Biochemist: A lone tyrosine sits among the helices of this site on an HPt domain-containing protein. The binder is a nanobody, numbered sequentially along its chain.

Target: MGEDNRNPQEPIGSELVREDASFADIVVQFVEGLDGRLARMEEAMRAGDFEALRVAAHQLKGTGAGYGYPVLTERARELEQFAKSRTLDECANALAELKETCERVVVDANQ

Starting binder: QVQLVESGGGLVQPGGRLRLSCAASGFTFIIESIQWYRQSPGTERELVAAIFIIGGGTDYGDSVKGRFTISRDNAKTTVYLEMNSLKPEDTATYYCSADINGVFYWGRGTQVTVSS

The two are predicted to dock like this:
Amino acid sequence: MGEDNRNPQEPIGSELVREDASFADIVVQFVEGLDGRLARMEEAMRAGDFEALRVAAHQLKGTGAGYGYPVLTERARELEQFAKSRTLDECANALAELKETCERVVVDANQ
Amino acid sequence: QVQLVESGGGLVQPGGRLRLSCAASGFTFIIESIQWYRQSPGTERELVAAIFIIGGGTDYGDSVKGRFTISRDNAKTTVYLEMNSLKPEDTATYYCSADINGVFYWGRGTQVTVSS
């Protein structure tokens, strides 16, 4: 009964690495950078800086699918839209969804 | 250290064209995207164009769509902004920006002035 906070969603592996393992090194660097991206987005939200939040979300929207994570692009697109409309509660919810998704991300979900 | 150097700005008449260049150096991580922003005195920086290196997508600000094209040199790590059908309202300092592993870097800017 002890592991209720360790009921994670299925890991999300890179579609790019699945298609071609030679991309693993660049995907590792991207995945390792996700915590820093999230921290900067959280700081922008705490500062009420919707433009900084929109810019950061736009960049992740543009890069996520390229590294083989279309779900990151989808979550970032939602956050970008709410940052454009300056709707703080919706931004907070979208950032929480993005953070949860990032916690599931791994370079290679398989074997 | 990371450096971004813009070049190619200048004075041009309305309807003219310019090509801006952004050369990036001093990085140890992959550049994930390069963008052009512009700013006039007293305004916020506005997105002009972006190119995403992994995946190859591009994006444009509404006011320049169809007139400006962002591209990169296949042989080198230089990004270009081709600016056609220039208007006086395109007058601004143009800044190159790079997203390197989630950290954003900015160049010093190059001036574009569109005036008759």
């Amino acid at each position: 009964m002890g592991e209720d906070n360790r009921n994670p969603q299925e890991p999300i592996g890179s579609e790019l690495v699945r298609e071609d393992a030679s991309f693993a090194d660049i995907v590792v660097q991207f995945v390792e950078g996700l915590d820093g991206r999230l921290a900067r987005m959280e700081e922008a939200m705490r500062a009420g800086d919707f433009e900084a939040l929109r810019v950061a979300a736009h960049q992740l929207k543009g890069t996520g699918a390229g590294y083989g994570y279309p779900v990151l692009t989808e979550r970032a697109r939602e956050l970008e839209q709410f940052a454009k409309s300056r709707t703080l509660d919706e931004c907070a919810n979208a950032l929480a969804e993005l953070k949860e998704t990032c916690e599931r991300v791994v370079v290679d979900a398989n074997q | 250290q990371v450096q971004l150097v813009e070049s190619g700005g200048g004075l041009v008449q309305p309807g003219g064209r310019l090509r801006l260049s952004c050369a990036a150096s001093g990085f140890t991580f992959i550049i994930e995207s390069i963008q052009w922003y512009r700013q006039s005195p007293g305004t916020e920086r506005e997105l002009v164009a972006a190119i995403f290196i992994i995946g190859g997508g591009t994006d444009y600000g509404d006011s320049v769509k169809g007139r400006f094209t962002i591209s990169r040199d296949n042989a080198k790590t230089t990004v270009y902004l081709e600016m056609n059908s220039l208007k006086p309202e395109d007058t601004a300092t143009y800044y190159c920006s790079a997203d390197i592993n989630g950290v954003f870097y900015w160049g010093r800017g190059t001036q574009v002035t569109v005036s008759s």

Structural biologist: All the structures and binding effects we discuss are computed, not measured.

Biochemist: The binder's Gln35, in CDR1, hydrogen-bonds to and rests against target Gln59. Does Q35Y make the binder less effective?

Structural biologist: Yes, it is predicted to be less effective. Tyrosine lies against target His58 and Gln59 but loses the hydrogen bond, which probably outweighs the added packing.

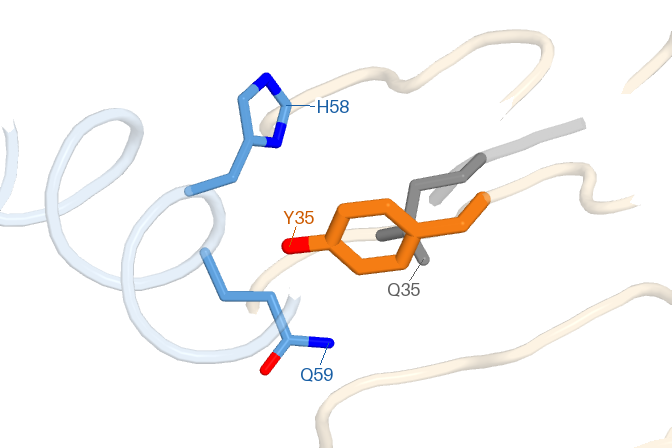
Q35Y beside target His58 and Gln59, with the old side chain gray, the new one orange and target residues blue. Dashes in these pictures mark polar contacts in a single prediction; the text goes by what most predictions agree on, which may be fewer bonds.

Biochemist: In CDR3, Asn101 grazes target Gln29, Gly33 and Arg40. Does N101D compromise recognition?

Structural biologist: Yes, predicted recognition suffers. Aspartate only brushes target Arg40, so it may bring a charge to the interface without a compensating salt bridge.

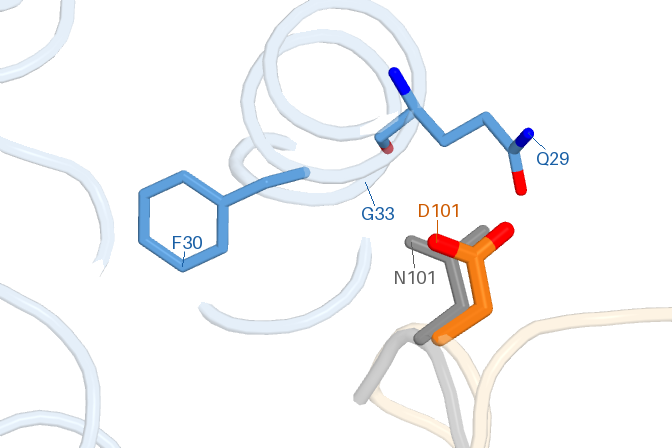
N101D with target Gln29, Phe30 and Gly33.

Biochemist: Gly55 in CDR2 just reaches target Gly66. Is G55L an improvement over the parent, our best design so far?

Structural biologist: No, it's a large predicted step backward, with no reliable placement on the target. Leucine may not fit, or the loop may need glycine's flexibility.

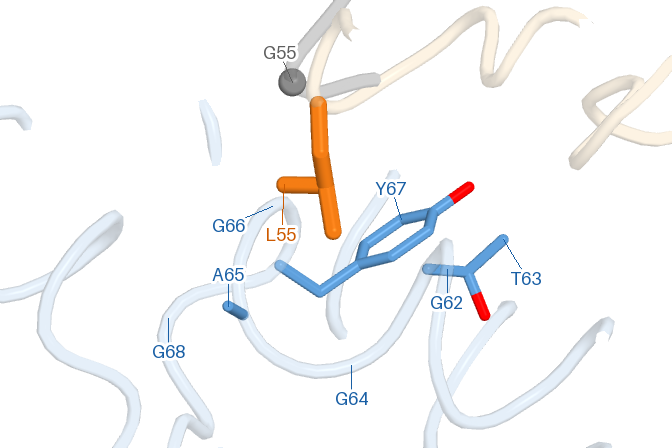
G55L laid onto the parent's pose, near target Gly62 through Gly68.

Biochemist: Asp59 in CDR2 hydrogen-bonds to target His58. Does D59Y make it bind better?

Structural biologist: No, modelled binding is worse. The nanobody sits differently, with the tyrosine against target Gln29. The lost hydrogen bond may help set the original orientation.

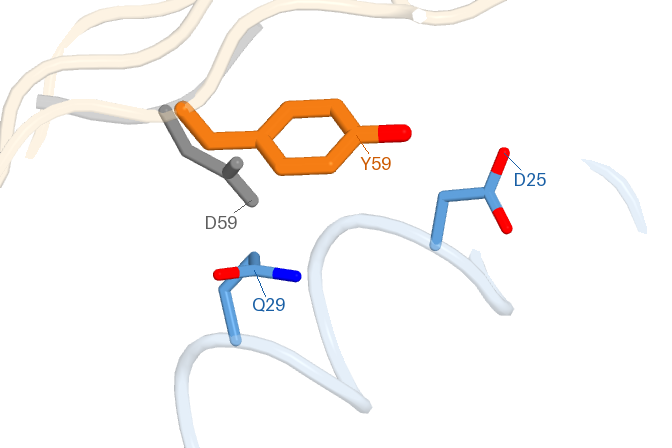
D59Y with target Asp25 and Gln29, the parent laid onto the new pose.

Biochemist: Phe52 in CDR2 lies against target His58, Gln59, Gly62 and Thr63, while binder Asn101 has only its glancing contacts. Does F52W/N101L render the binder less effective?

Structural biologist: No, it is predicted to be more effective, and becomes the parent. Tryptophan keeps that packing and hydrogen-bonds to target Thr63 and the Gln59 backbone. Leu101's backbone bonds to target Arg40. The binder also gains a backbone hydrogen bond from Ile30 to target Gln29, while its Glu32 and Phe104 meet target Thr63 and Val55, respectively. Tryptophan's ring NH offers a donor that phenylalanine lacks, but this trial cannot apportion credit between the substitutions.

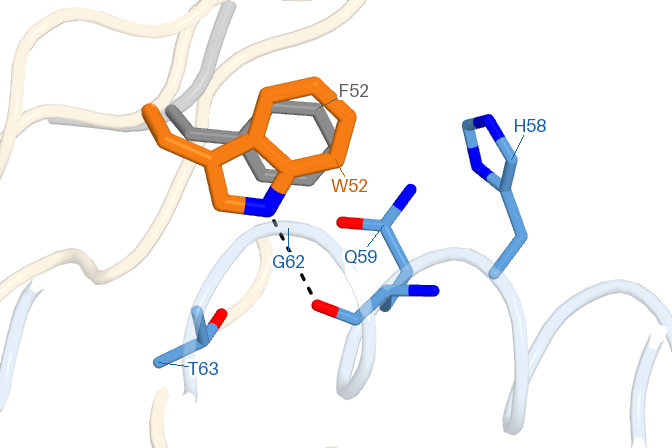
F52W with target His58, Gln59, Gly62 and Thr63.

Biochemist: Besides that backbone bond, Ile30 in CDR1 leans on target Ile26. Does I30P compromise recognition?

Structural biologist: Yes, severely, in the prediction. Proline merely skims target Gln29, and new contacts elsewhere, including a salt bridge from binder Glu44 to target Arg86, don't compensate. The likely costs are lost hydrophobic packing and a constrained backbone with no NH.

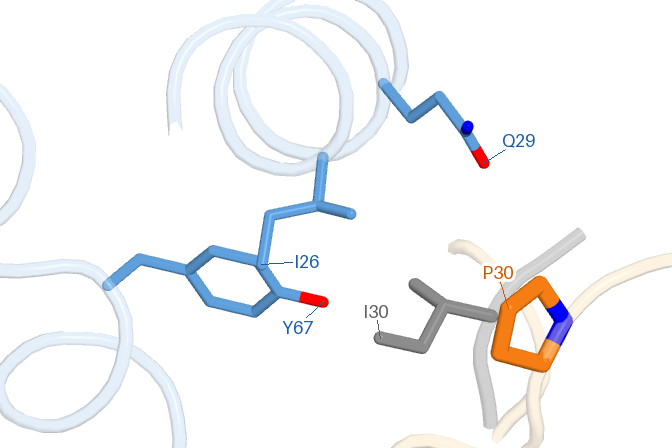
I30P with target Ile26, Gln29 and Tyr67.

Biochemist: The binder's Leu101 holds target Arg40 through its backbone. Is L101H an improvement over the parent?

Structural biologist: No, it's a predicted step backward. Histidine touches target Gly33 and hydrogen-bonds to the Gln29 backbone, but the Arg40 bond disappears, as does binder Ile30's bond to Gln29. That seems a poor exchange.

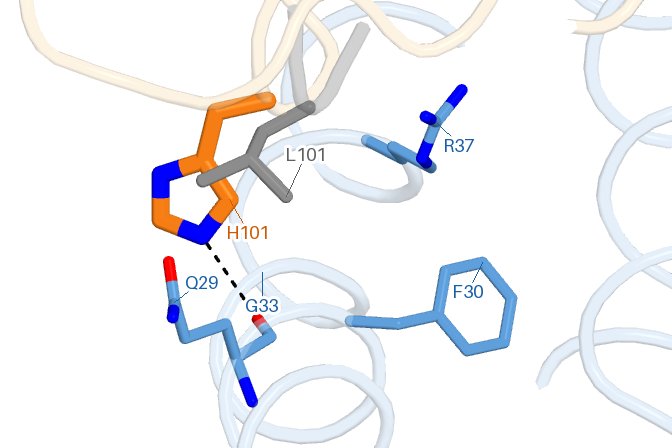
L101H with target Gln29, Phe30, Gly33 and Arg37.

Biochemist: Gly102 in CDR3 also makes a backbone hydrogen bond to target Arg40. Does G102E make it bind better?

Structural biologist: No, computed binding is far worse, and no dependable pose emerges. An acid near arginines looks attractive, but there may be no room for a side chain.

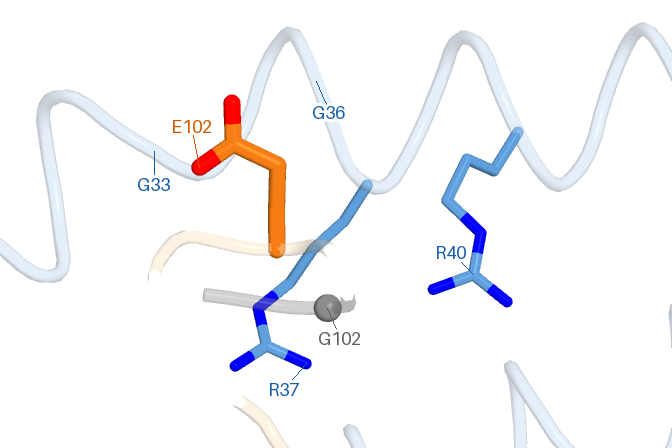
G102E with target Gly33, Gly36, Arg37 and Arg40.

Biochemist: Glu32 in CDR1 forms a salt bridge with target Arg37 and contacts Thr63 and Tyr67. Does E32H leave the binder less effective?

Structural biologist: Yes, that is the prediction. Histidine nestles against target Phe30, Thr63 and Tyr67, hydrogen-bonding to the tyrosine. Losing the salt bridge probably costs more, and binder Ile30 and Trp52 also lose their bonds to target Gln29 and Thr63.

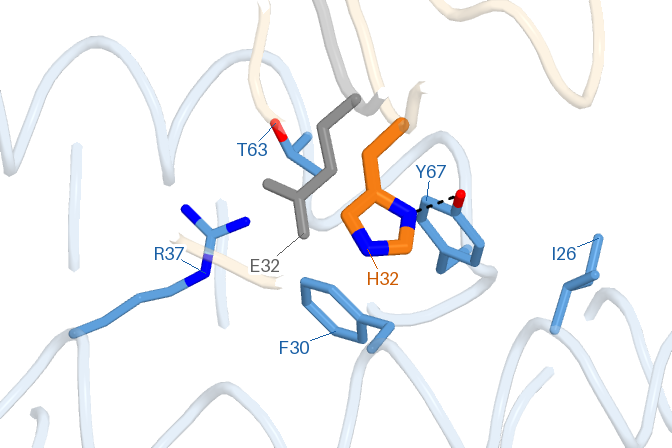
E32H with target Ile26, Phe30, Arg37, Thr63 and Tyr67.

Biochemist: Back to binder Gly102 and its backbone bond to target Arg40. Does G102L compromise recognition?

Structural biologist: Yes, predicted recognition falls sharply, leaving the pose uncertain. Hydrophobic and acidic replacements fare alike, suggesting a problem of space or backbone shape.

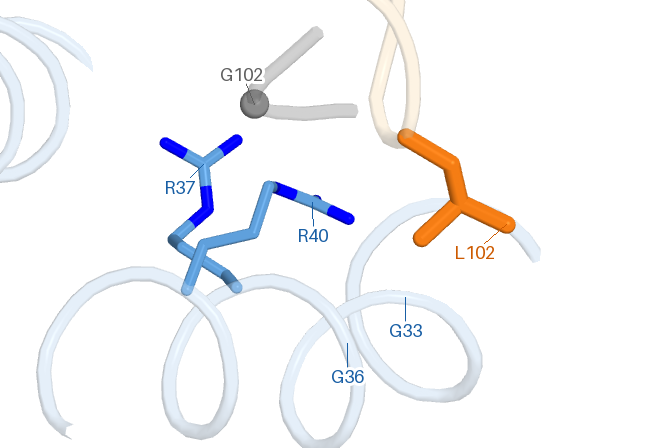
G102L laid onto the parent's pose, with target Gly33, Gly36, Arg37 and Arg40.

Biochemist: Binder Glu32 pairs with target Arg37, and binder Trp52 bonds to target Gln59 and Thr63. Is E32L/W52Y an improvement?

Structural biologist: No, it's a major predicted setback, without a trustworthy complex to inspect. Leucine cannot form the salt bridge, and tyrosine may miss tryptophan's bonds. Either or both could be responsible.

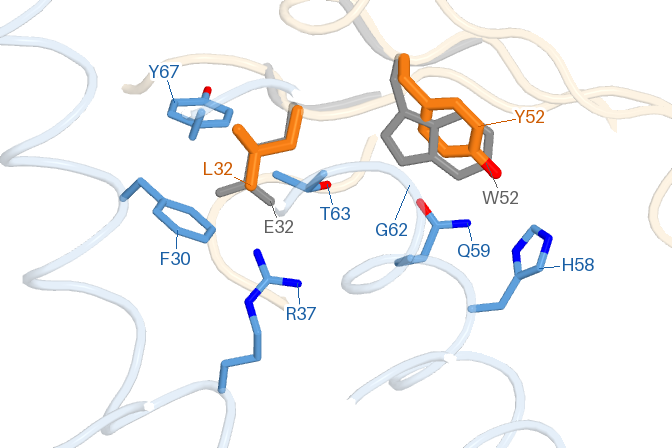
E32L/W52Y laid onto the parent's pose, near target Arg37, Gln59, Thr63 and Tyr67.

Biochemist: What about shortening binder Glu32, where it meets target Arg37, Thr63 and Tyr67? Does E32D make it bind better?

Structural biologist: Yes, predicted binding rises greatly, and this becomes the parent. Aspartate keeps the salt bridge and Thr63 contact while hydrogen-bonding to target Tyr67. Binder Ile30 also settles against target Gln29. The shorter acid apparently suits arginine and tyrosine at once.

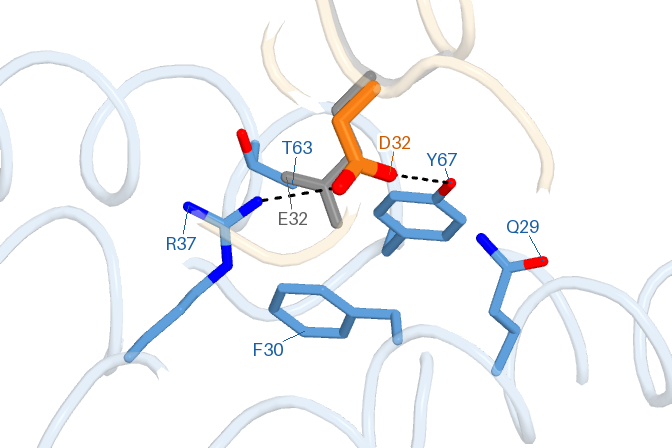
E32D with target Gln29, Phe30, Arg37, Thr63 and Tyr67.

Biochemist: Phe104 in CDR3 rests on target Val55 and Gln59. Does F104N render the binder less effective?

Structural biologist: No, it is modelled as more effective, and is carried forward. Asparagine hydrogen-bonds to target Gln59. Binder Ser33 loses its bond to that glutamine, Trp52 its packing there, and Ile30 its bond to target Gln29. A small polar partner may suit Gln59, though these mixed changes don't fully explain the gain.

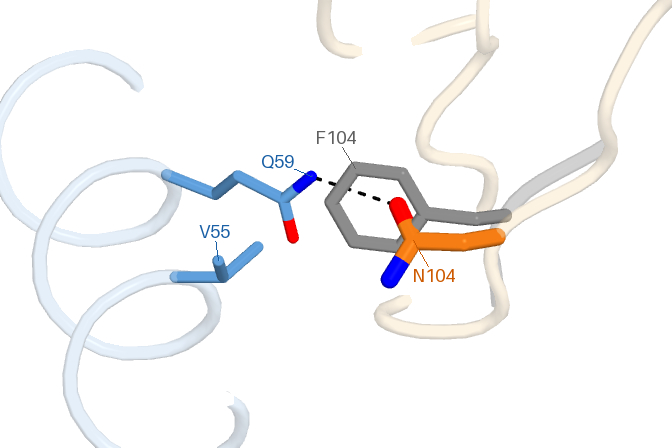
F104N with target Val55 and Gln59.

Biochemist: In this parent, Gly102 still bonds to target Arg40. Does G102L compromise recognition here?

Structural biologist: Yes, predicted recognition is again far worse, with no convincing pose. The improvements elsewhere apparently don't relieve the need for glycine.

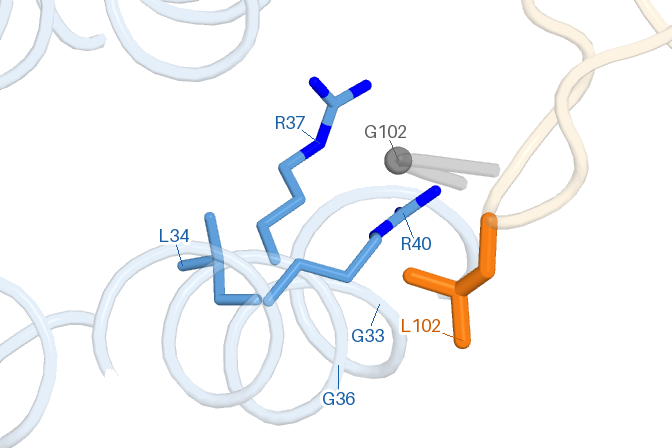
G102L with target Gly33, Leu34, Gly36, Arg37 and Arg40.

Biochemist: Is G102K, at that same contact with target Arg40, an improvement over the parent?

Structural biologist: No, it's a large computed step backward, and the binder's placement is unresolved. The target's arginines could repel lysine, but crowding or backbone strain better explains why acidic, hydrophobic and basic substitutions all suffer.

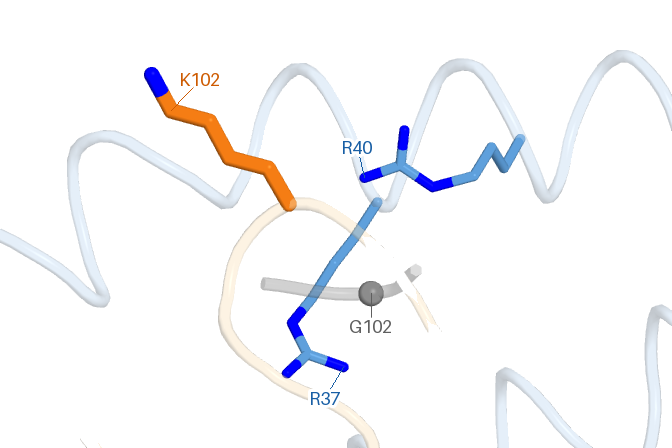
G102K laid onto the parent's pose, with target Arg37 and Arg40.

Biochemist: Ser33 in CDR1 now only brushes target Gln59. Does S33K make it bind better?

Structural biologist: No, it is expected to bind far worse. There is no reliable pose to explain why, though lysine may be too long for the space.

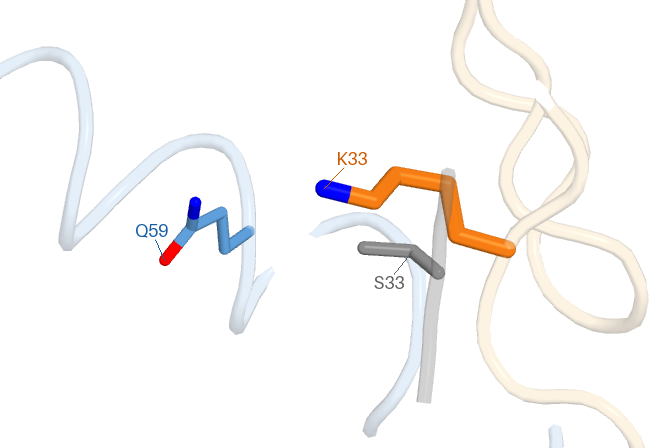
S33K with target Gln59.

Biochemist: Binder Ser33 has that light contact, while Leu101 lies against target Gln29 and bonds to Arg40. Does S33A/L101Y make the binder less effective?

Structural biologist: Yes, less effective by prediction. Alanine makes no lasting contact, and tyrosine covers the target's Gln29, Glu32 and Gly33 without the Arg40 bond. That loss may outweigh contacts gained elsewhere, but the substitutions' effects can't be separated.

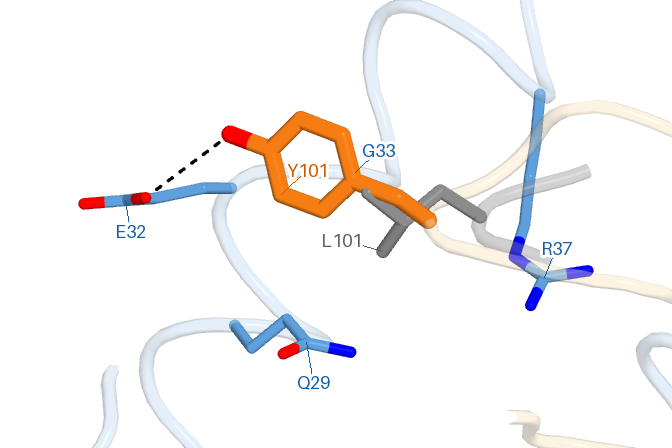
L101Y with target Gln29, Glu32, Gly33 and Arg37.

Biochemist: Which design comes out best overall?

Structural biologist: The one carrying E32D/F52W/N101L/F104N. It has a confidently modelled interface and is predicted to bind far better than the start.

Final binder: QVQLVESGGGLVQPGGRLRLSCAASGFTFIIDSIQWYRQSPGTERELVAAIWIIGGGTDYGDSVKGRFTISRDNAKTTVYLEMNSLKPEDTATYYCSADILGVNYWGRGTQVTVSS

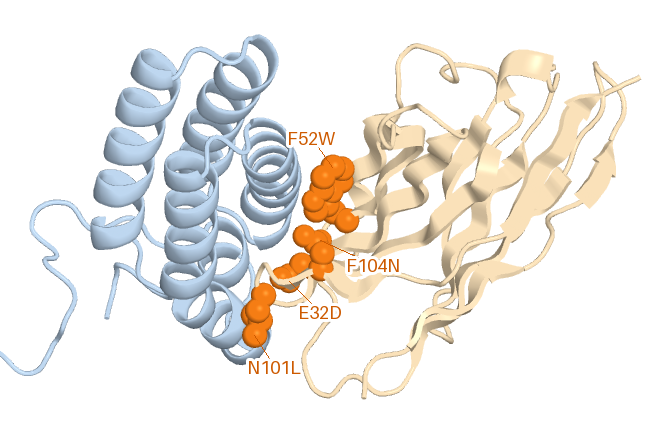
The final complex, with the target pale blue, the binder pale orange and the E32D/F52W/N101L/F104N side chains as orange spheres.

Biochemist: So what does this target want from a binder?

Structural biologist: The predictions favor acids at binder positions 32 and 99 facing target Arg37, especially a short aspartate at 32 that also bonds to Tyr67. They favor hydrogen-bonding side chains too: binder Gln35 and Asn104 for target Gln59, and binder Asp59 for target His58.

Packing comes from the binder's Phe29, Ile30 and Ile54 around target Ile26, Gln29 and Tyr67. Binder Trp52 and Leu101 are favored as a pair, the first lying over target Gly62 and Thr63, the second joining Gly102 in offering its backbone to target Arg40.

In the binder, the predictions argue most strongly against replacing Gly102, or placing leucine at 55, lysine at 33 or proline at 30. They also disfavor trading the polar partners at 32, 35 and 59 for aromatic rings.